Interviewer: The target is the DUF2914 domain-containing protein from Persephonella sp.

Target sequence: MKQFLKSAFLGLSLFSFAFAGTEVNQIVCGENVENREIVNPSDNLPNNLENIYCLSALKTDEAPTTVYHVWYYNGKEMAKIELPVKLNSPNYRVWSSKKLISSWTGDWKLSVLDKDGNVLAEKEFKVVKSEENNSNSEEENDNSKEENSNNNE

Starting binder: DEESEELLKMMIEVFEIFLGSEDMYVGVGDDEEDEEDDEEYYEANKRIKEKFKKKLLKEFLELLKKYLKSQ

Co-folded model of the target and the binder:
């Protein structure tokens, strides 16, 4: 049966086994990109940055292909950026940046889409009001957003 | 009045998104060190950005029409 199927379905088997092989290993967001790496990665970024950068590392065996970075602010699409994936790789990196306006504090999301518009992965992060020197040794981890909503300093 | 203020706030929001649509996107690849700009992707992103800006302009004009009607 297997040999018969192999002979009869050679064309179909080849197509069935060649699934879309683009996956997202990681999405990292931070303050800059240098040497293809995010600088000062954080899930809580200050609103005084000129730009935010997000990098997605992809595993793909279907290059050349295309992916998209779609930036969302509080659920609203802010930008869509087309990025080439030129070579098969276990860790192909693409990144984009988004210009930030200081009033855009809140919930942000970077979605990575394949060429057909399917969401491959998403990364949520926050933009928070930049603070001046006040007990900020654990600024990113002090849960200040939720605790501030309770207003119990 | 309050309706006019709300419409103005919405118009400002749409305009800020429009201005911020000049996002930079950068480079790719593990091995191909961006030895040449990919003109195809530059043009594709230019078209995507133009389409998005047109959508924002339509939203802005809709709000402006409502604002003028509320005067």
């Amino acid at each position: 049966m297997k040999q018969f199927l192999k002979s009869a379905f050679l064309g179909l088997s080849l197509f069935s086994f060649a699934f879309a092989g683009t996956e997202v290993n990681q999405i990292v967001c931070g303050e800059n990109v240098e040497n293809r790496e995010i600088v000062n990665p954080s899930d809580n970024l200050p609103n005084n940055l000129e730009n935010i950068y997000c990098l997605s590392a992809l595993k793909t065996d279907e290059a050349p292909t295309t992916v998209y970075h779609v930036w969302y602010y509080n659920g609203k699409e802010m930008a869509k950026i087309e990025l080439p994936v030129k070579l098969n790789s276990p860790n192909y990196r693409v990144w984009s940046s988004k210009k930030l306006i200081s009033s855009w504090t809140g919930d942000w999301k970077l979605s990575v889409l394949d060429k057909d518009g399917n969401v491959l992965a998403e990364k949520e992060f926050k933009v928070v009001k930049s603070e001046e020197n006040n007990s900020n040794s654990e600024e990113e981890n002090d849960n200040s957003k939720e605790e501030n909503s309770n207003n119990n300093e | 009045d309050e309706e006019s203020e709300e419409l103005l706030k919405m118009m400002i929001e749409v305009f800020e998104i429009f201005l911020g649509s000049e996002d930079m996107y950068v480079g790719v690849g593990d091995d191909e060190e961006d030895e040449e700009d990919d003109e195809e992707y530059y043009e594709a992103n230019k078209r995507i950005k133009e389409k998005f800006k047109k959508k924002l302009l339509k939203e802005f004009l809709e709000l402006l029409k409502k604002y003028l009607k509320s005067q």

Designer: All structures and binding effects here are computed, not measured.

Interviewer: What about leucine in place of Glu16 and isoleucine in place of Phe52, binder helix residues touching the target's Ile101 and Met78 respectively?

Designer: The pair is expected to hurt. Leu16 only grazes the target's Ser103 and Trp104, while Ile52 moves to Ala79 and Lys80. Either lost contact could matter.

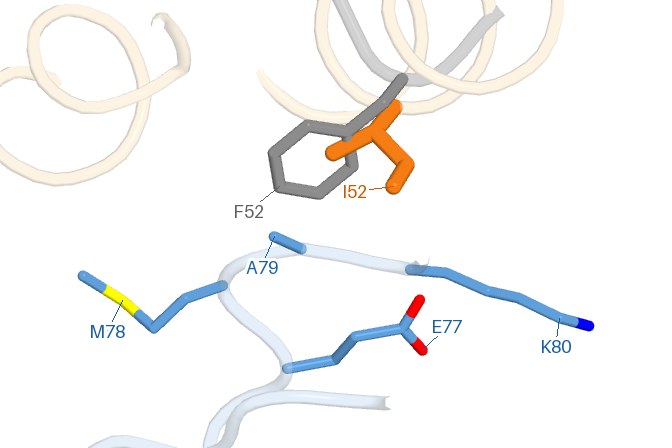
Isoleucine in place of Phe52 near target residues Glu77 to Lys80, with the old side chain gray, the new orange and the target blue. Dashes in these pictures mark polar contacts in a single prediction; the text follows the consensus of the predictions, so the two can differ.

Interviewer: Asparagine in place of Val28, on the binder's strand against the target's Pro84 and Tyr92?

Designer: Predicted binding hardly changes. Asn28 makes only glancing contacts, so valine's packing seems dispensable.

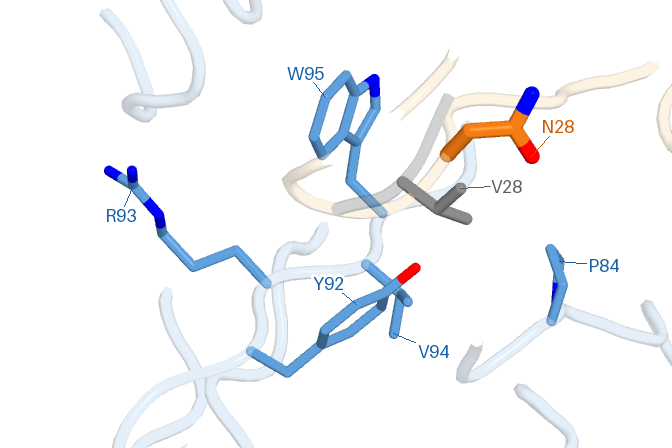
Asparagine in place of Val28, with target Pro84 and Tyr92 to Trp95.

Interviewer: Glutamine in place of loop residue Met24, whose backbone hydrogen-bonds to target Ser97, and isoleucine in place of Lys49, which has no lasting contact?

Designer: Little change is expected. Gln24 rests on the target's Ala79 and Ile81, perhaps offsetting the lost bond. Ile49 stays uninvolved.

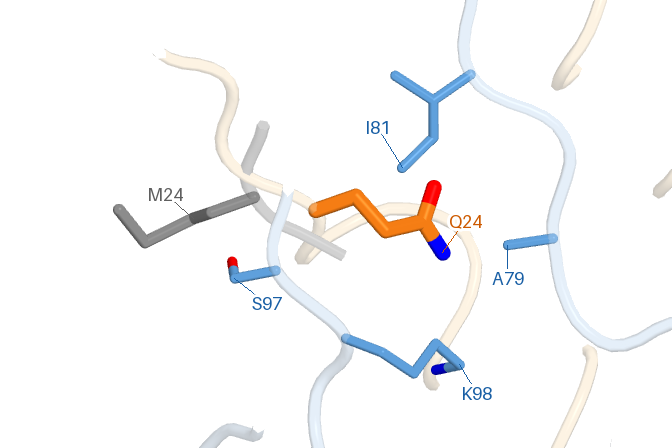
Glutamine in place of Met24, with target Ala79, Ile81, Ser97 and Lys98.

Interviewer: Serine in place of Val28, plus tyrosine in place of Ile48, which lies against target Lys80 from the second helix?

Designer: This design is predicted to bind more weakly. Ser28 touches the target's Tyr92 and Val94, and Tyr48 adds a hydrogen bond to its Glu77. The contacts don't explain the decline.

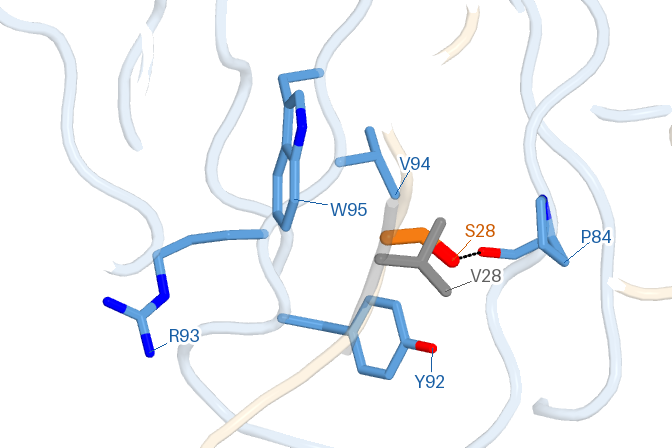
Serine in place of Val28, with target Pro84 and Tyr92 to Trp95.

Interviewer: Arginine in place of Glu33, a loop residue without a steady partner?

Designer: It is expected to hurt. The binder shifts, and Arg33 skims the target's Arg36 and Trp95. Binder Asp31 replaces Asp30 in a salt bridge to target Arg93, and binder Tyr41 loses its bond to Thr66. Positive charge may suit this arginine-bearing surface poorly.

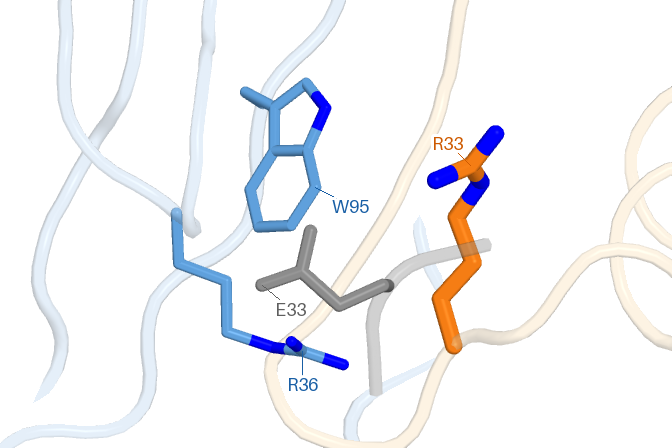
Arginine in place of Glu33 near target Arg36 and Trp95, with the old binder overlaid on the new pose.

Interviewer: Glutamate in place of Tyr25, which contacts target Ile81 and Ser96, and alanine in place of Val26, which contacts Trp95?

Designer: The result is predicted to bind more tightly and becomes the reference, the design later steps build on and are compared with. Glu25 pairs backbone to backbone with target Ser97, and Ala26 sits on Ser96. Together, the smaller side chains may let the backbones meet.

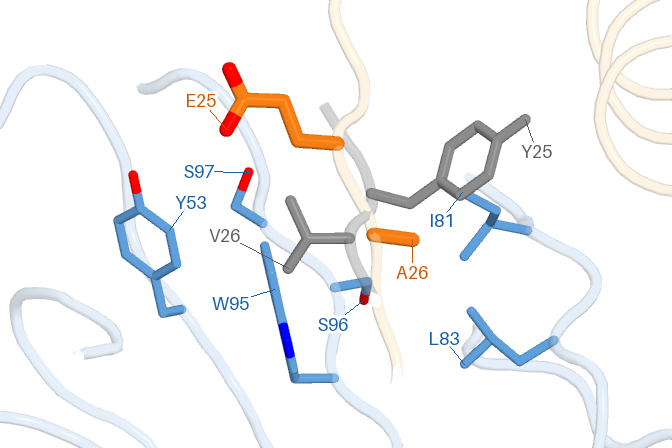
Glutamate in place of Tyr25 and alanine in place of Val26, near target Ile81 and Trp95 to Ser97.

Interviewer: Alanine in place of Gly29, whose backbone bonds to the target's Arg36 and Arg93?

Designer: Binding is predicted to stay similar, so glycine remains. Ala29 nestles against both arginines, but lost bonds to target Lys86 and Thr66 may cancel the gain.

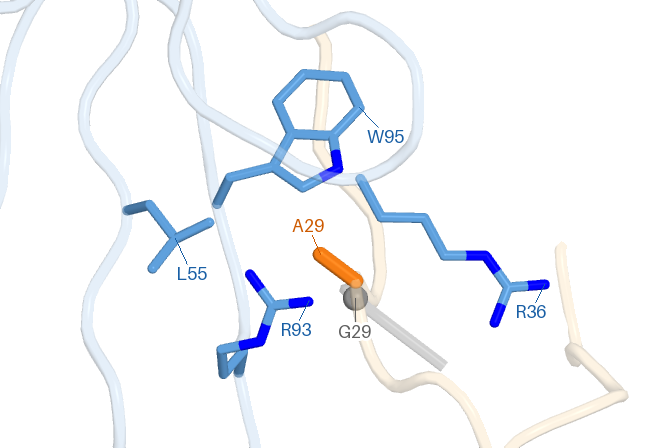
Alanine in place of Gly29, with target Arg36, Leu55, Arg93 and Trp95.

Interviewer: Threonine in place of Gly20, a first-helix residue whose backbone bonds to target Lys98?

Designer: That is expected to help, and it joins the reference. Thr20 hydrogen-bonds to the target's Lys98 and contacts Lys99, Ile101 and Trp104, while binder Glu16 gains a bond to Trp104. Threonine probably fills space that glycine leaves empty.

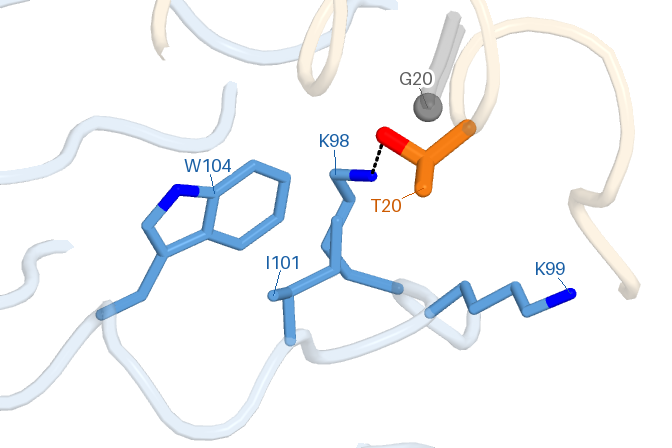
Threonine in place of Gly20, with target Lys98, Lys99, Ile101 and Trp104.

Interviewer: Then aspartate in place of that Thr20, with tyrosine in place of Ala26, beside target Ser96?

Designer: Predicted binding is far weaker. Asp20 forms a salt bridge with target Lys98 but leaves Ile101 and Trp104, and binder Glu16 loses Trp104 too. Tyr26 reaches the target's Ile81 and Leu83. Lost packing or added bulk could be responsible.

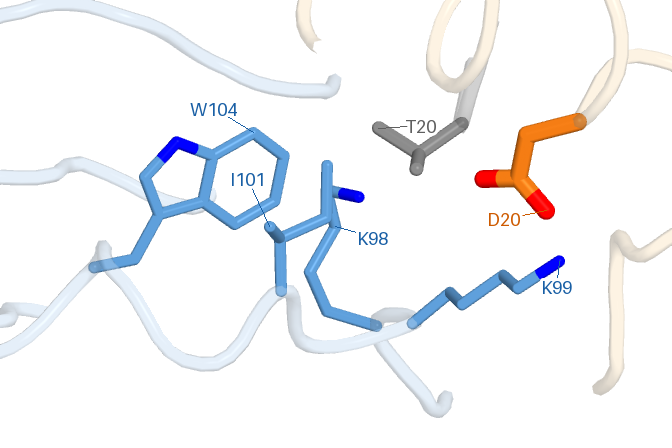
Aspartate in place of Thr20, with target Lys98, Lys99, Ile101 and Trp104.

Interviewer: Glutamate in place of Asp30, salt-bridged to target Arg93, and tryptophan in place of Tyr41, against Glu82 and Pro84?

Designer: No real difference is predicted. Glu30 only brushes target Arg36, and Trp41 keeps just Pro84, so the lost contacts appear nonessential.

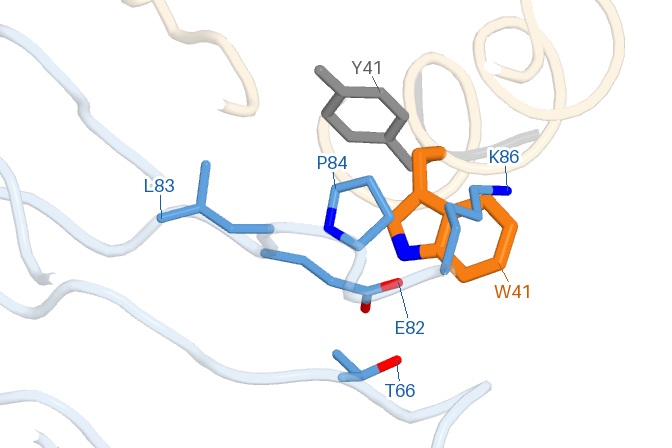
Tryptophan in place of Tyr41, with target Thr66, Glu82, Pro84 and Lys86.

Interviewer: Glutamine in place of Glu33, now grazing target Lys86, and proline in place of Asn45, which touches Ile81 and bonds to Glu82's backbone?

Designer: They are expected to hurt badly. Gln33 meets target Leu87, while Pro45 touches Glu82 without the bond. Proline cannot donate a hydrogen bond and may distort the second helix.

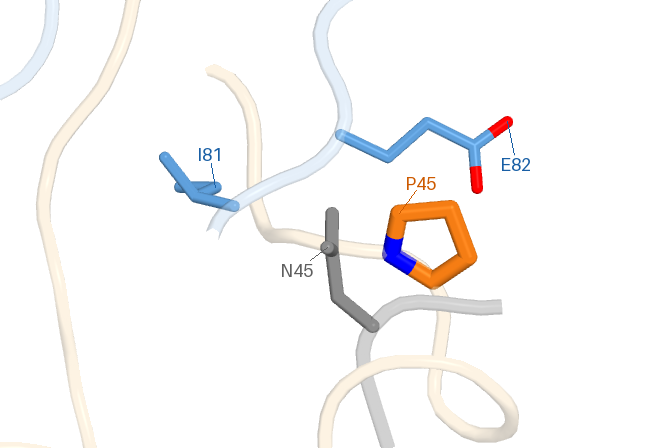
Proline in place of Asn45, with target Ile81 and Glu82.

Interviewer: Aspartate in place of Glu25, which contacts target Trp95 and Ser97, and glutamate in place of loop residue Asp37, salt-bridged to Lys86?

Designer: Predicted binding holds level. Asp25 keeps the same contacts, plausibly because its hydrogen bonds use the backbone. Glu37 loses its bridge at no evident cost.

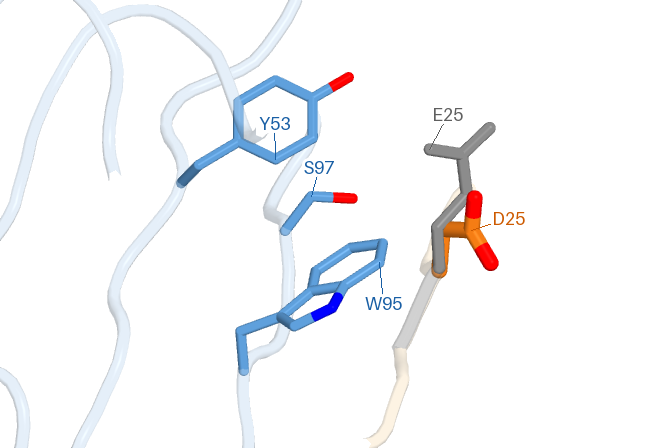
Aspartate in place of Glu25, with target Tyr53, Trp95 and Ser97.

Interviewer: Glutamate in place of loop residue Asp23, which touches and salt-bridges target Lys99, and serine in place of Asp37?

Designer: This one is predicted to bind more weakly. Glu23 keeps the bridge without the packing, and Ser37 leaves target Lys86. Since the previous step tolerates losing that partner, the cause may be poorer fit at 23 or the missing charge at 37.

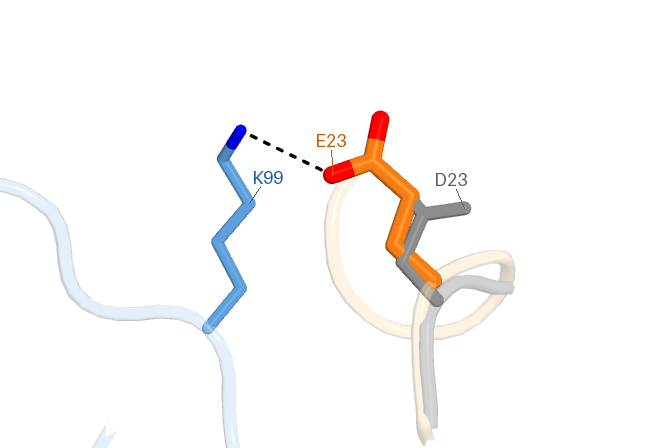
Glutamate in place of Asp23, with target Lys99.

Interviewer: Leucine in place of Glu13, a first-helix residue skimming target Tyr73, with alanine in place of Gly29 again?

Designer: The combination is expected to help and becomes the reference. Leu13 lies against the target's aromatic Tyr73 and Trp104. Ala29 contacts both arginines while keeping its backbone bonds. Alanine alone is neutral in an earlier reference, hinting that leucine's hydrophobic contact matters, though leucine is never tested alone.

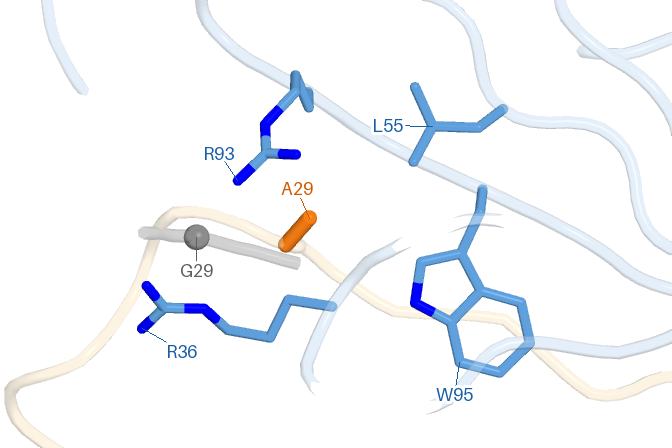
Alanine in place of Gly29 near target Arg36, Arg93 and Trp95, with the old binder overlaid on the new pose.

Interviewer: Aspartate in place of Glu36, a loop residue with no stable contact, and phenylalanine in place of Asn45, bonded to target Glu82?

Designer: The design is predicted to bind much more weakly. Asp36 remains unpartnered, and Phe45 touches only target Ile81. Binder Tyr41 also loses target Thr66 and Glu82, suggesting the ring unsettles this helix's fit.

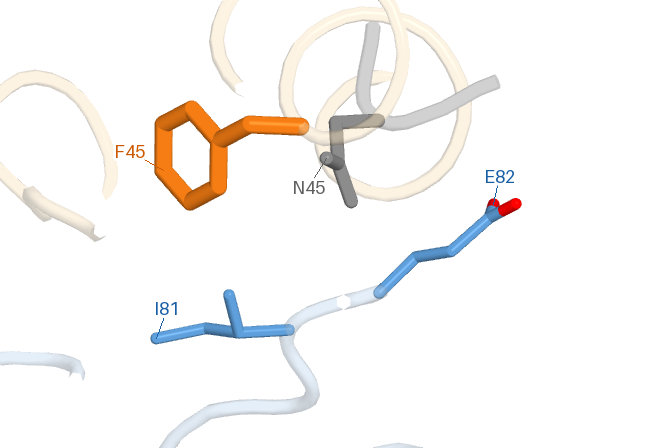
Phenylalanine in place of Asn45, with target Ile81 and Glu82.

Interviewer: Glutamate in place of Met24, now against target Ala79 and Ile81, and lysine in place of the unengaged Arg47?

Designer: The expected effect is neutral. Glu24 keeps both contacts and adds a salt bridge to target Lys98, while Lys47 stays free. An extra charge pair evidently need not pay.

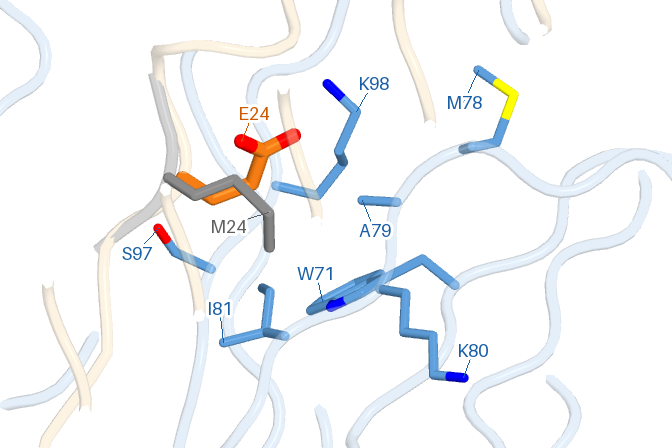
Glutamate in place of Met24, with target Ala79, Ile81 and Lys98.

Interviewer: Tryptophan in place of Asn45, removing its side chain from target Glu82, and aspartate in place of Ile48, against Lys80?

Designer: Weaker binding is predicted. Trp45 finds no steady partner, and Asp48 brings negative charge near target Glu82. Both the lost bond and repulsion may contribute.

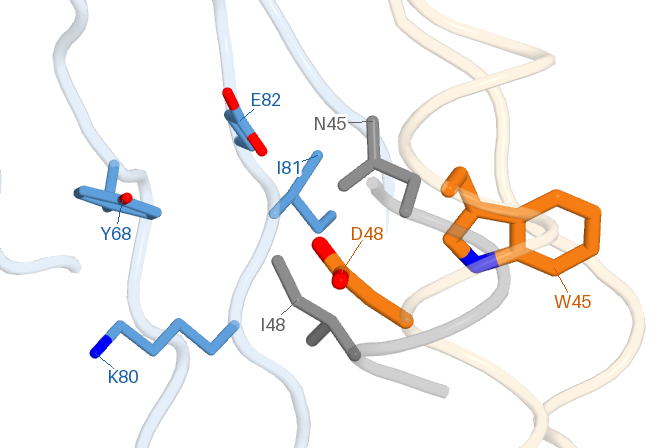
Tryptophan in place of Asn45 and aspartate in place of Ile48, near target Lys80, Ile81 and Glu82.

Interviewer: Histidine in place of Asn45, and glycine in place of Lys55, which just reaches target Glu77?

Designer: These are expected to hurt. His45 touches target Ile81 without bonding to Glu82, and Gly55 loses contact and may loosen the helix. Every Asn45 replacement loses that bond, though each comes with another mutation.

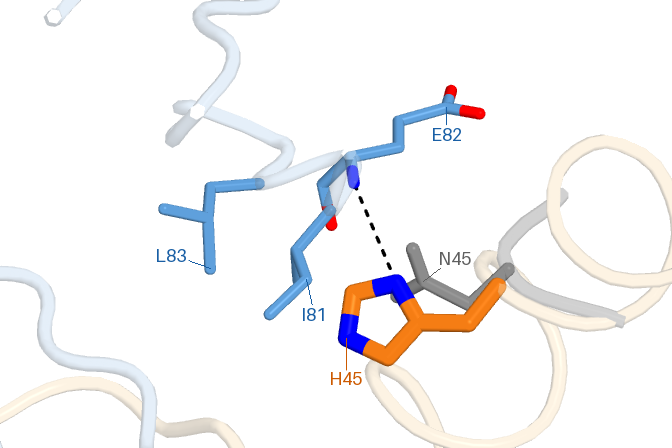
Histidine in place of Asn45 near target Ile81 to Leu83, with the old binder overlaid on the new pose.

Interviewer: Methionine in place of Phe52, which covers the target's Glu77, Met78 and Ala79?

Designer: It is predicted to bind about equally, so phenylalanine stays. Met52 retains target Met78 and Ala79, suggesting a flexible hydrophobic chain can serve.

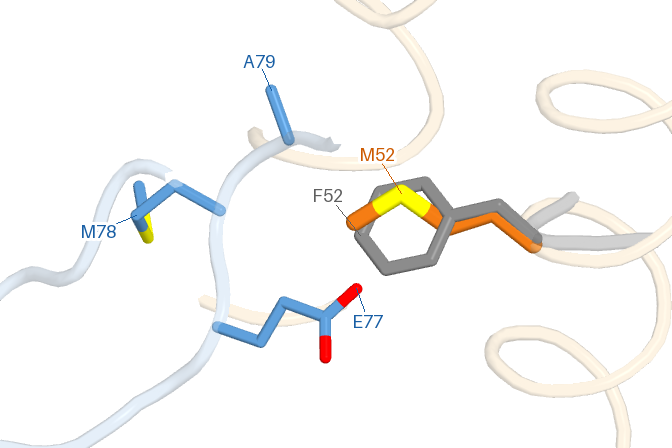
Methionine in place of Phe52, with target Glu77, Met78 and Ala79.

Interviewer: Which design comes out best?

Designer: The reference carrying Leu13, Thr20, Glu25, Ala26 and Ala29. It has a confidently modelled interface and is predicted to bind far more tightly than the start.

Its sequence: DEESEELLKMMILVFEIFLTSEDMEAGVADDEEDEEDDEEYYEANKRIKEKFKKKLLKEFLELLKKYLKSQ

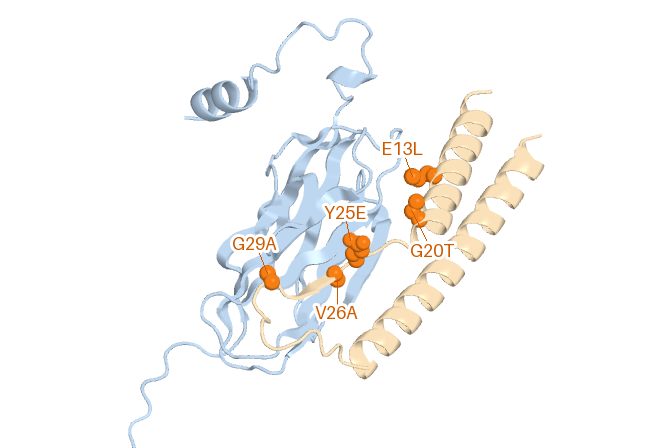
The final complex, with the target pale blue, the binder pale orange and changed side chains as orange spheres.

Interviewer: What does this target want from a binder?

Designer: The predictions favor three contact regions. On the binder's first helix, hydrophobic Leu13, hydrogen-bonding Glu16 and compact Thr20 surround target Trp104, with threonine the clearest single gain.

Next, binder residues 25 to 29 pair their backbone with target Ser97, Trp95 and Arg93. Either acidic residue suits 25, alongside a small side chain at 26, and Asp23 meets target Lys99 nearby.

On the second helix, the predictions favor Asn45 bonding to target Glu82's backbone, isoleucine at 48, and phenylalanine or methionine at 52 over target Met78.

They disfavor arginine at binder position 33 and, judging from paired mutations, proline or aromatic rings at 45, aspartate at 20 or 48, and bulk at 26. Added salt bridges look less dependable than close packing and backbone hydrogen bonds.